Student: The surface this nanobody covers is mostly helical, with a short loop beside it. It belongs to ribosome hibernation promoting factor from a Legionellales bacterium, and the chain may be one domain of that protein. These are the starting sequences, numbered straight along each chain rather than by an antibody scheme.
Target: MSLETPIIFTGHHIDVTEPLRDFTTKKFERLLRHFGRIISINVTFEVVKLSQIAKATINAAGKSFHADSESNNMYESVDLLVDKLDRQIKEHKQREHEH
Starting nanobody: QVQLQESGGGLVQAGGSLRLSCAASGHTDDLVRVGWFRQAPGKEREFVGAIQLYDGDTSYADSVKDRFTISRDNAKNTVYLEMNNLKPEDTAVYYCAAGERARRTFSEPSDYDYWGQGTQVTVSS
What does the binder meet there?

Tutor: A mixed surface. The target's Phe23 and Tyr75 offer aromatic area, Lys27 offers positive charge, Glu76, Asp79 and Asp83 offer negative charge, and Asn72 is a polar loop residue. In the starting model, the binder's Val32, Tyr54 and Ala102 cover Phe23, while Arg101 and Arg104 pair with acids. Every structure and every binding effect here is computed; none has been measured.

Student: Round one puts methionine in place of Tyr54 in CDR2 and tyrosine in place of Arg101 in CDR3. What is at stake?

Tutor: Tyr54 packs against the target's Phe23 and Tyr75, and Arg101 forms a salt bridge with Asp83. The double mutant is inferior by the score, so the baseline stays. Its modelled placement is too uncertain to read new contacts. One likely factor is that tyrosine cannot replace arginine's positive charge beside Asp83, but the two mutations are not separated.

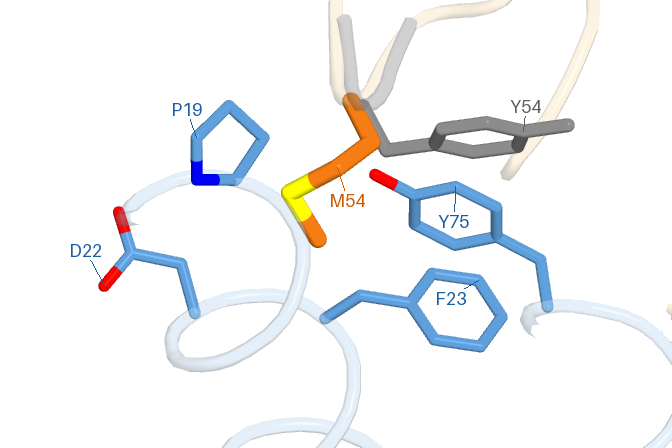
Methionine in place of Tyr54, laid onto the earlier pose near the target's Pro19, Asp22, Phe23 and Tyr75, with the old side chain gray, the new one orange and the target blue. In every panel, a dashed line is a polar contact in that particular model; a bond that most other predictions lack is treated as absent in the text.

Student: Next, aspartate replaces Glu100 and glycine replaces Arg101, both in CDR3. The first keeps its charge, at least.

Tutor: Glu100 matters here through its backbone, which hydrogen-bonds to the target's Lys27. Arg101 again holds Asp83. Predicted affinity decreases, and neither mutation is kept. No new contact can be trusted. Glycine has no side chain to reach Asp83, which probably hurts, though the shorter acid at 100 may contribute.

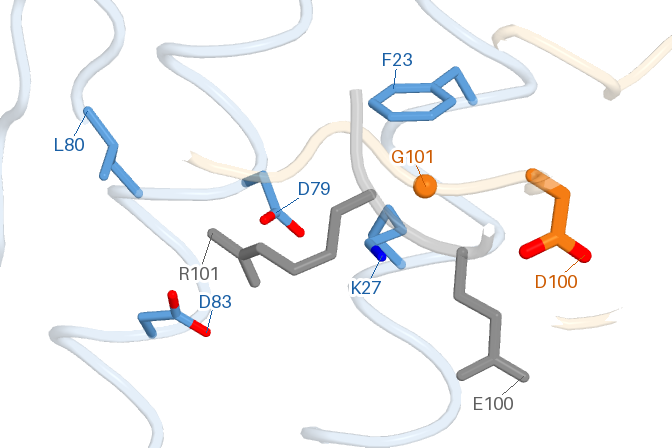
Aspartate in place of Glu100 and glycine in place of Arg101, near the target's Phe23, Lys27, Asp79, Leu80 and Asp83.

Student: Then a gentle pair in CDR1: isoleucine in place of Leu31 and leucine in place of Val32. All four are greasy.

Tutor: Leu31 has no steady contact with the target, while Val32 packs on Phe23. Even so, the pair is inferior by the score and the baseline is unchanged. The model leaves the new contacts unresolved. Perhaps the larger leucine fits less well against Phe23; the loss cannot be assigned to one mutation.

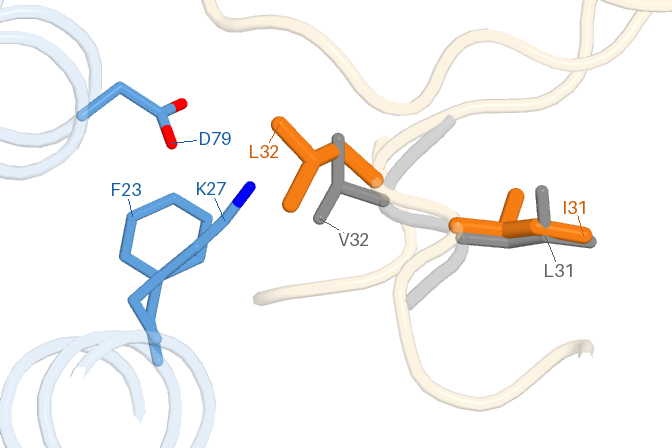
Leucine in place of Val32 and isoleucine in place of Leu31, laid onto the earlier pose near the target's Phe23, Lys27 and Asp79.

Student: Round four tries tyrosine in place of Asp29 in CDR1, and glycine in place of Arg101 once more.

Tutor: Asp29 only grazes the target's Lys26, whereas Arg101 has its salt bridge with Asp83. By the score this version is inferior too, and it is set aside. Its pose is again unsettled. Both mutations remove a charge that sits near an opposite one, a plausible cost, but their shares are unknown.

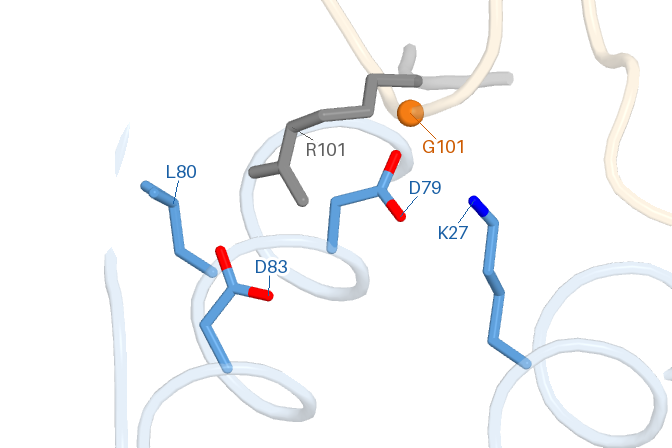
Glycine in place of Arg101, laid onto the earlier pose near the target's Lys27, Asp79, Leu80 and Asp83.

Student: What about leucine in place of Arg101, with histidine in place of Arg103?

Tutor: Arg101 is the partner of Asp83; Arg103 lies at the edge of Glu76 with little contact. Predicted affinity decreases, so the baseline holds. The new interface cannot be read reliably. Leucine has bulk but no charge, so it likely suits the acidic patch poorly. Histidine's part is unclear.

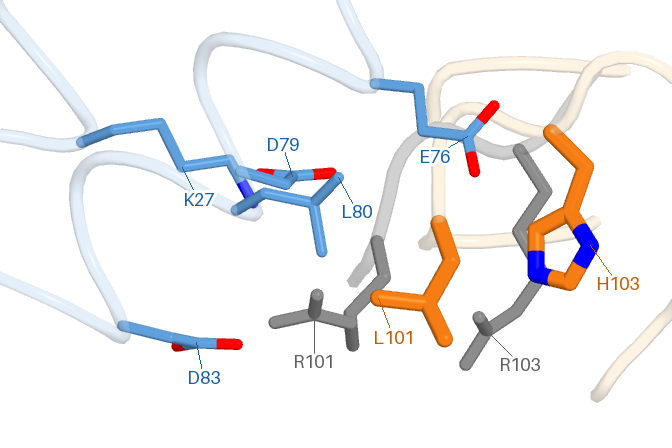
Leucine in place of Arg101 and histidine in place of Arg103, near the target's Lys27, Glu76, Asp79, Leu80 and Asp83.

Student: Now aspartate replaces Tyr54 and proline replaces Ala102. Do both touch the aromatic patch?

Tutor: They do. Tyr54 and Ala102 each pack on Phe23 and Tyr75, and the backbone of Ala102 also hydrogen-bonds to Asp79. The combination is inferior by the score and is not carried forward. Without a dependable pose, the cause is an inference: aspartate lacks tyrosine's aromatic surface, and rigid proline may disturb the loop.

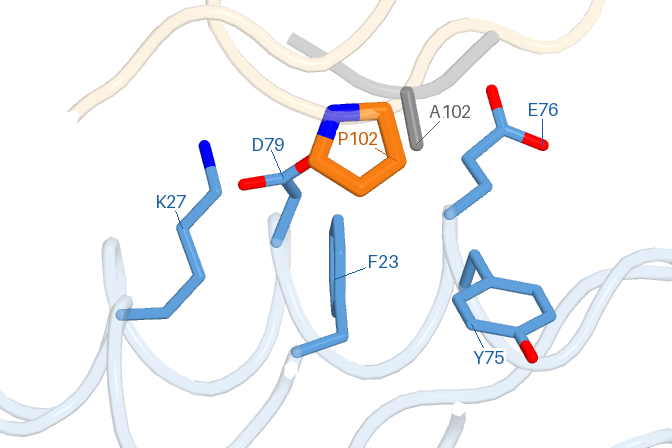
Proline in place of Ala102, laid onto the earlier pose near the target's Phe23, Lys27, Tyr75, Glu76 and Asp79.

Student: Round seven changes neighbours in CDR3: tyrosine in place of Arg103 and serine in place of Arg104. Doesn't Arg104 do a lot?

Tutor: It packs on and hydrogen-bonds to the target's Asn72 and makes a salt bridge with Glu76. Arg103 has only a marginal contact with Glu76. The double mutant is far superior by the score and becomes the baseline. Ser104 now hydrogen-bonds to Glu76 through both backbone and side chain, and Tyr103 lies at the margin of Asn73 and Glu76. Elsewhere, Arg101 packs on Asp79 and the backbone of Ala102 hydrogen-bonds to Asn73. A small polar residue may simply fit better beside Glu76, but the contacts do not fully explain so large a gain.

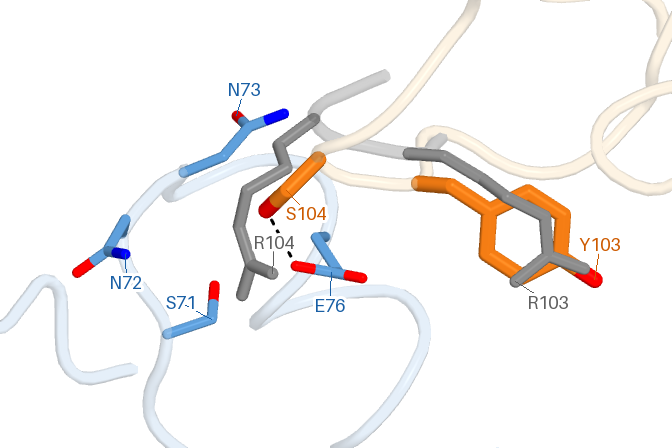
Serine in place of Arg104 and tyrosine in place of Arg103, near the target's Ser71, Asn72, Asn73 and Glu76.

Student: From that baseline, phenylalanine replaces Gln52 in CDR2 and serine replaces Gly99 in CDR3. What were the old residues touching?

Tutor: Neither had a steady contact with the target. Predicted affinity increases, and both mutations join the baseline. Phe52 packs on Phe23 and Tyr75, a natural match of aromatic surfaces, while Ser99 still touches nothing steadily. Tyr54 shifts from Tyr75 towards Asp22, and Arg101 gains a salt bridge with Asp79. Backbone hydrogen bonds from Asp29 to Lys26 and from Ala102 to Asn73 disappear. Phe52 is the likelier contributor, though Ser99 was not tested alone.

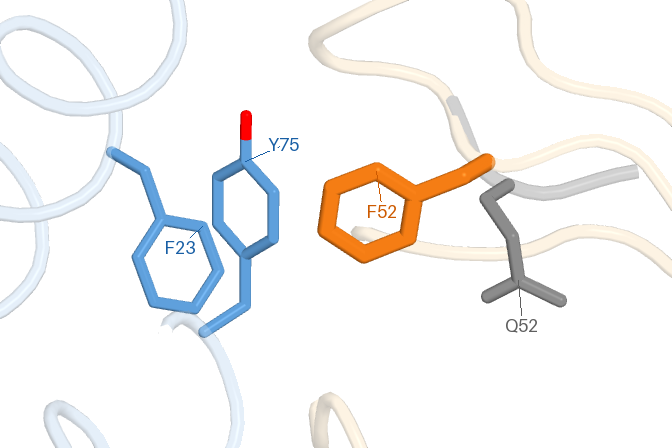
Phenylalanine in place of Gln52, near the target's Phe23 and Tyr75.

Student: Round nine puts glutamate in place of Asp55 and glutamine in place of Arg101. Are these mild swaps?

Tutor: On paper, perhaps. Asp55 packs on the target's Pro19. Arg101 bridges Asp79 and Asp83, with the target's Arg30 as a like-charged neighbour. The result is far inferior by the score, and the baseline remains. The new contacts are not resolved. Glutamine is polar but uncharged, so losing the attraction to two acids is a reasonable suspect; the longer acid at 55 may also matter.

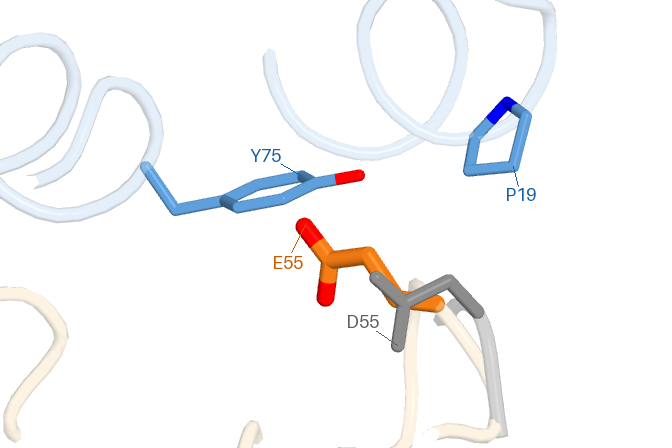
Glutamate in place of Asp55, laid onto the earlier pose near the target's Pro19 and Tyr75.

Student: Then glutamate replaces Asp29 and arginine replaces Tyr103. Could a positive charge help near Glu76?

Tutor: Charge alone would suggest so. Asp29 and Tyr103 have only fringe contacts, with Lys26 and Glu76 respectively. Yet predicted affinity decreases sharply, and neither mutation is adopted. The pose is not dependable, and the old contacts are too slight to explain the size of the loss.

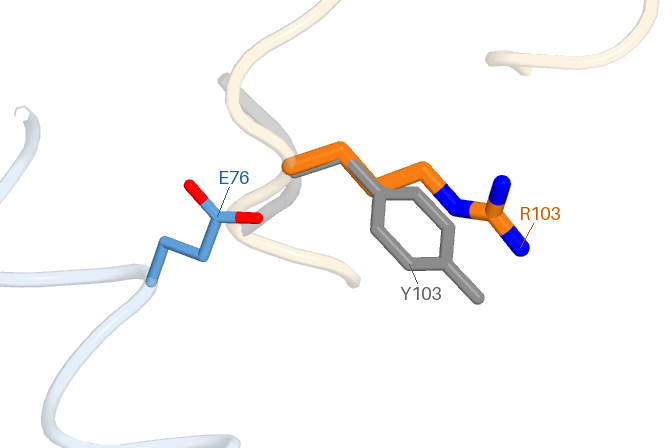
Arginine in place of Tyr103, near the target's Glu76.

Student: Glutamate in place of Asp29 returns, now with lysine in place of Ser104.

Tutor: Asp29 still has its faint contact with Lys26, and Ser104 has its two hydrogen bonds to Glu76. The pair is inferior by the score, so the baseline stands. This time the model shows contacts: Glu29 packs on Lys26, and Lys104 packs on Asn72 but no longer bonds to Glu76. Losing those hydrogen bonds probably outweighs the extra packing.

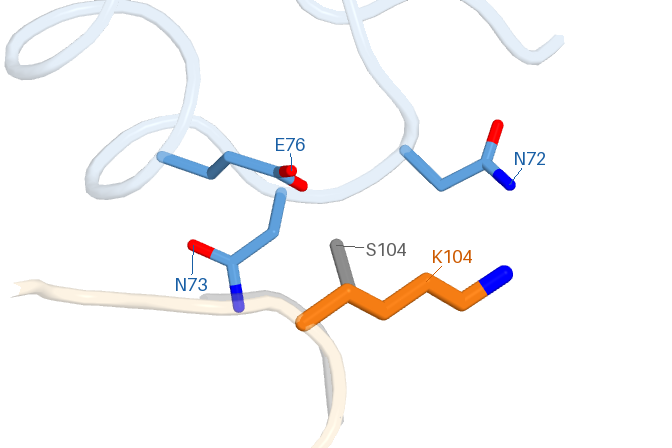
Lysine in place of Ser104, near the target's Asn72, Asn73 and Glu76.

Student: Round twelve stays in CDR2, with alanine in place of Phe52 and methionine in place of Asp55.

Tutor: Phe52 covers Phe23 and Tyr75; Asp55 packs on Pro19. By the score the variant is far inferior, and it is dropped. Its binding position is left in doubt. Alanine is too small to replace the aromatic surface, a likely cost, although the change at 55 came with it.

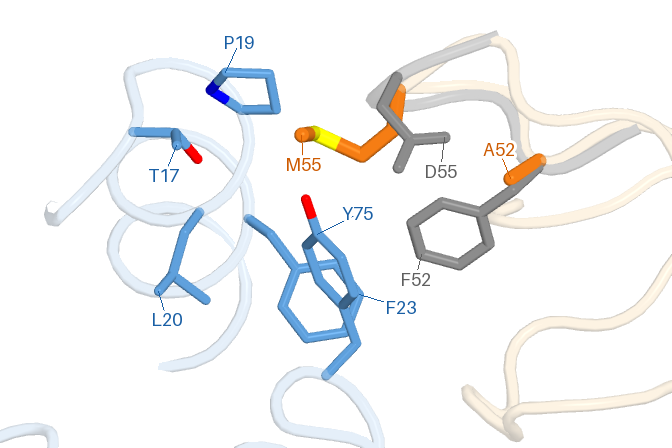
Methionine in place of Asp55 and alanine in place of Phe52, laid onto the earlier pose near the target's Thr17, Pro19, Leu20, Phe23 and Tyr75.

Student: Lysine in place of Arg101 keeps the positive charge. Glycine in place of Ser104 comes with it.

Tutor: Arg101 has its salt bridges with Asp79 and Asp83, and Ser104 its hydrogen bonds to Glu76. Predicted affinity decreases strongly, and the baseline is untouched. The model gives no reliable new contacts. Glycine cannot supply serine's side-chain hydrogen bond, which may be part of it. Whether lysine could serve at 101 by itself remains open.

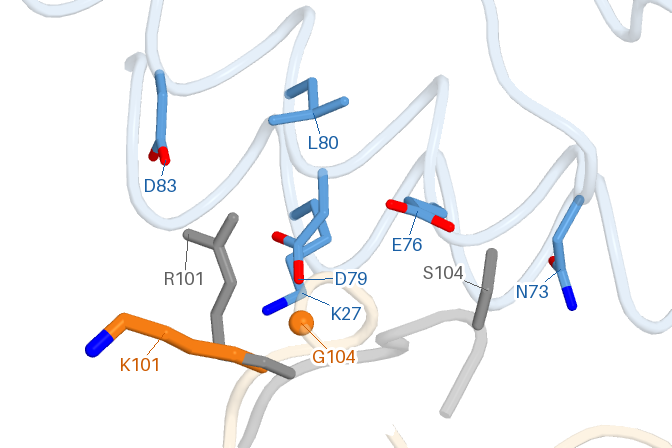
Lysine in place of Arg101 and glycine in place of Ser104, near the target's Lys27, Asn73, Glu76, Asp79, Leu80 and Asp83.

Student: Next, serine replaces Asp57 in CDR2 and tyrosine replaces Asp111 in CDR3. Do those aspartates touch anything?

Tutor: Nothing steadily on the target. The new pair is superior by the score and becomes the baseline. Ser57 and Tyr111 make no steady contact either, so the contacts do not explain the gain. Both mutations remove negative charge, but whether that matters is unknown.

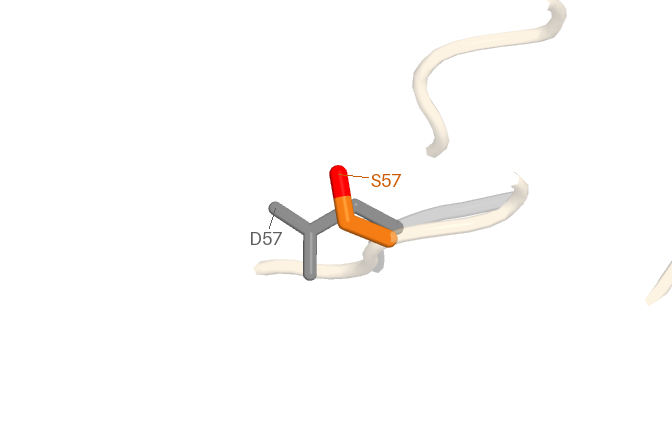
Serine in place of Asp57, with no target residue close enough to be drawn.

Student: With those two kept, threonine replaces Phe52 and asparagine replaces Ser104.

Tutor: That tests Phe52's packing on Phe23 and Tyr75 and Ser104's paired hydrogen bonds to Glu76. The variant is far inferior by the score, and the baseline survives. Thr52 finds no steady partner, and Asn104 keeps only the side-chain bond. Tyr54 and Asp55 lose Asp22 and Pro19, and Arg101 no longer packs on Asp79. New contacts appear too: Tyr54 packs on Tyr75, Asp30 packs on the target's Arg30, and Glu100 forms a salt bridge with that arginine. They evidently do not compensate in the prediction, perhaps because threonine lacks aromatic surface.

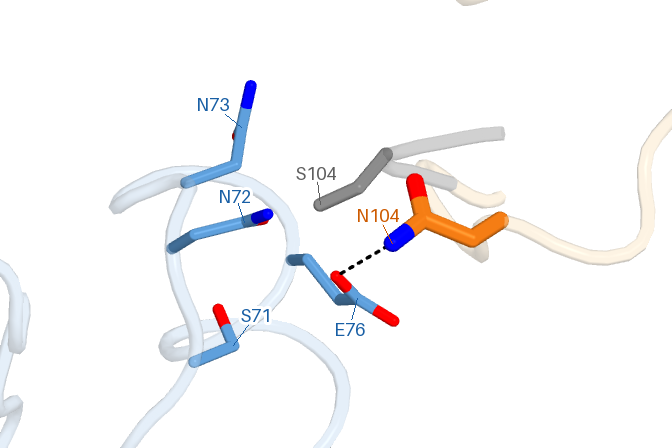
Asparagine in place of Ser104, near the target's Ser71, Asn72, Asn73 and Glu76.

Student: Would a larger greasy residue do better? This round has methionine in place of Phe52, plus alanine in place of Arg33 in CDR1.

Tutor: Phe52 has the same aromatic partners; Arg33 has no steady contact. Predicted affinity decreases greatly, so both mutations are rejected. Met52 makes no steady contact, and neither does Ala33. The binder's Asp30 loses its salt bridge with Lys26, while Tyr54 and Asp55 lose Asp22 and Pro19. Asp29 gains a backbone hydrogen bond to Lys26, and Tyr54 packs on Tyr75. Size without aromaticity seems insufficient at 52, with the caveat that Arg33 changed too.

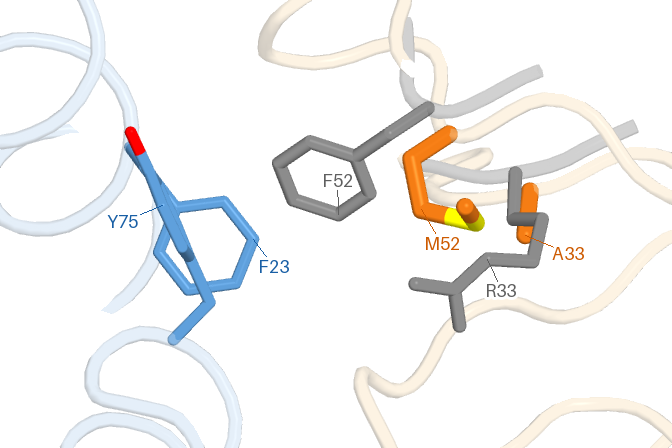
Methionine in place of Phe52 and alanine in place of Arg33, near the target's Phe23 and Tyr75.

Student: Now valine in place of Asp29 and threonine in place of Ser104. Threonine is serine's close relative.

Tutor: Asp29 brushes Lys26, and Ser104 bonds twice to Glu76. Still, this pair is inferior by the score and the baseline is retained. Val29 packs on Lys26, Thr104 packs on Asn73, and Tyr103 packs on Glu76. Both hydrogen bonds at 104 vanish, as does the salt bridge from Asp30 to Lys26. Those lost polar contacts are the probable reason; threonine's extra bulk may not fit as serine does.

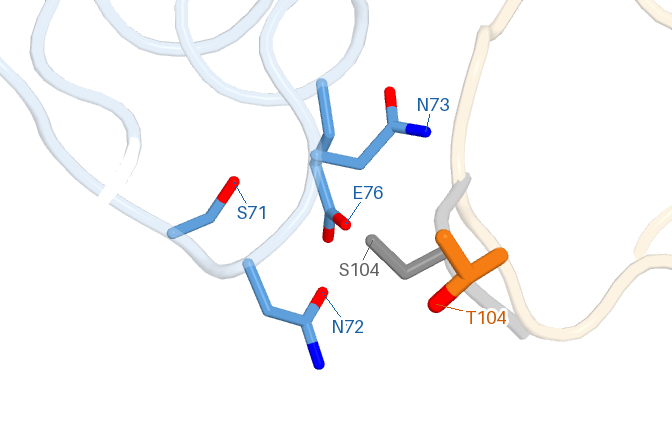
Threonine in place of Ser104, near the target's Ser71, Asn72, Asn73 and Glu76.

Student: And lysine in place of Tyr103 with tyrosine in place of Ser104?

Tutor: Tyr103 is only at the fringe of Glu76, while Ser104 is firmly bonded to it. The double mutant is far inferior by the score and is not kept. Lys103 remains at the fringe, and Tyr104 keeps the backbone hydrogen bond but not the side-chain one. Arg101 also stops packing on Asp79. The bulky ring at 104 may be a poor fit, but the contacts do not settle which mutation costs more.

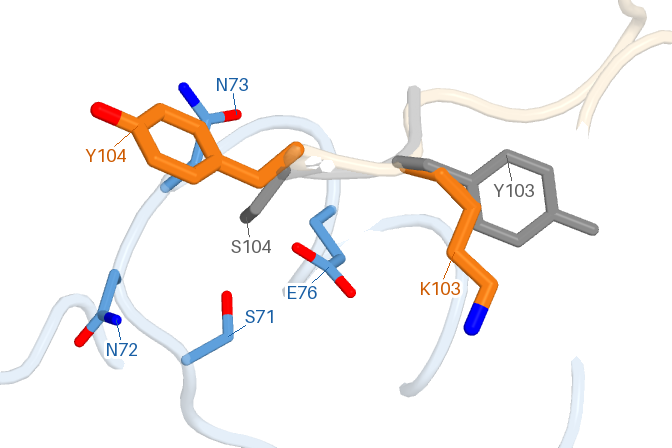
Tyrosine in place of Ser104 and lysine in place of Tyr103, near the target's Ser71, Asn72, Asn73 and Glu76.

Student: So which design stands at the end?

Tutor: The baseline from the round with Ser57 and Tyr111. It also carries Phe52, Ser99, Tyr103 and Ser104, and is far superior to the start by the score.
Final nanobody: QVQLQESGGGLVQAGGSLRLSCAASGHTDDLVRVGWFRQAPGKEREFVGAIFLYDGSTSYADSVKDRFTISRDNAKNTVYLEMNNLKPEDTAVYYCAASERAYSTFSEPSYYDYWGQGTQVTVSS

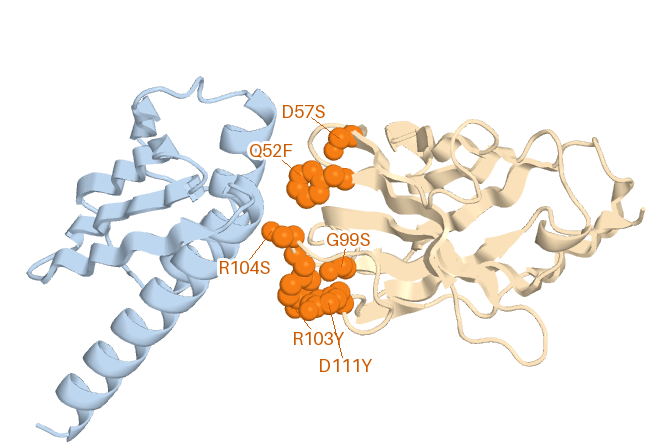
The whole final complex, with the target pale blue, the binder pale orange and the side chains that differ from the start as orange spheres.

Student: What, then, does this target want from a binder?

Tutor: The predictions favor an aromatic side chain at 52, against Phe23 and Tyr75: alanine, threonine and methionine all came out far inferior, each alongside another mutation. They favor keeping Tyr54 and the compact Val32 on the same patch, and Ala102, whose backbone also bonds to Asp79. At 101, arginine suits Asp79 and Asp83; every replacement lost, though never alone, so even lysine is doubtful. At 104, small, polar serine beside Glu76 is favored over arginine, lysine, glycine, asparagine, threonine and tyrosine, again with companion changes.

Student: And the edges?

Tutor: Keep acids at 30, facing Lys26, and at 55, packed on Pro19. Keep Glu100 too, whose backbone bonds to Lys27. Aspartate at 29 and tyrosine at 103 are also favored, for less obvious reasons. Avoid removing the charge at 101, trading Phe52 for a non-aromatic residue, or crowding position 104. The gain that came with Ser57 and Tyr111 is a reminder that contacts do not explain everything.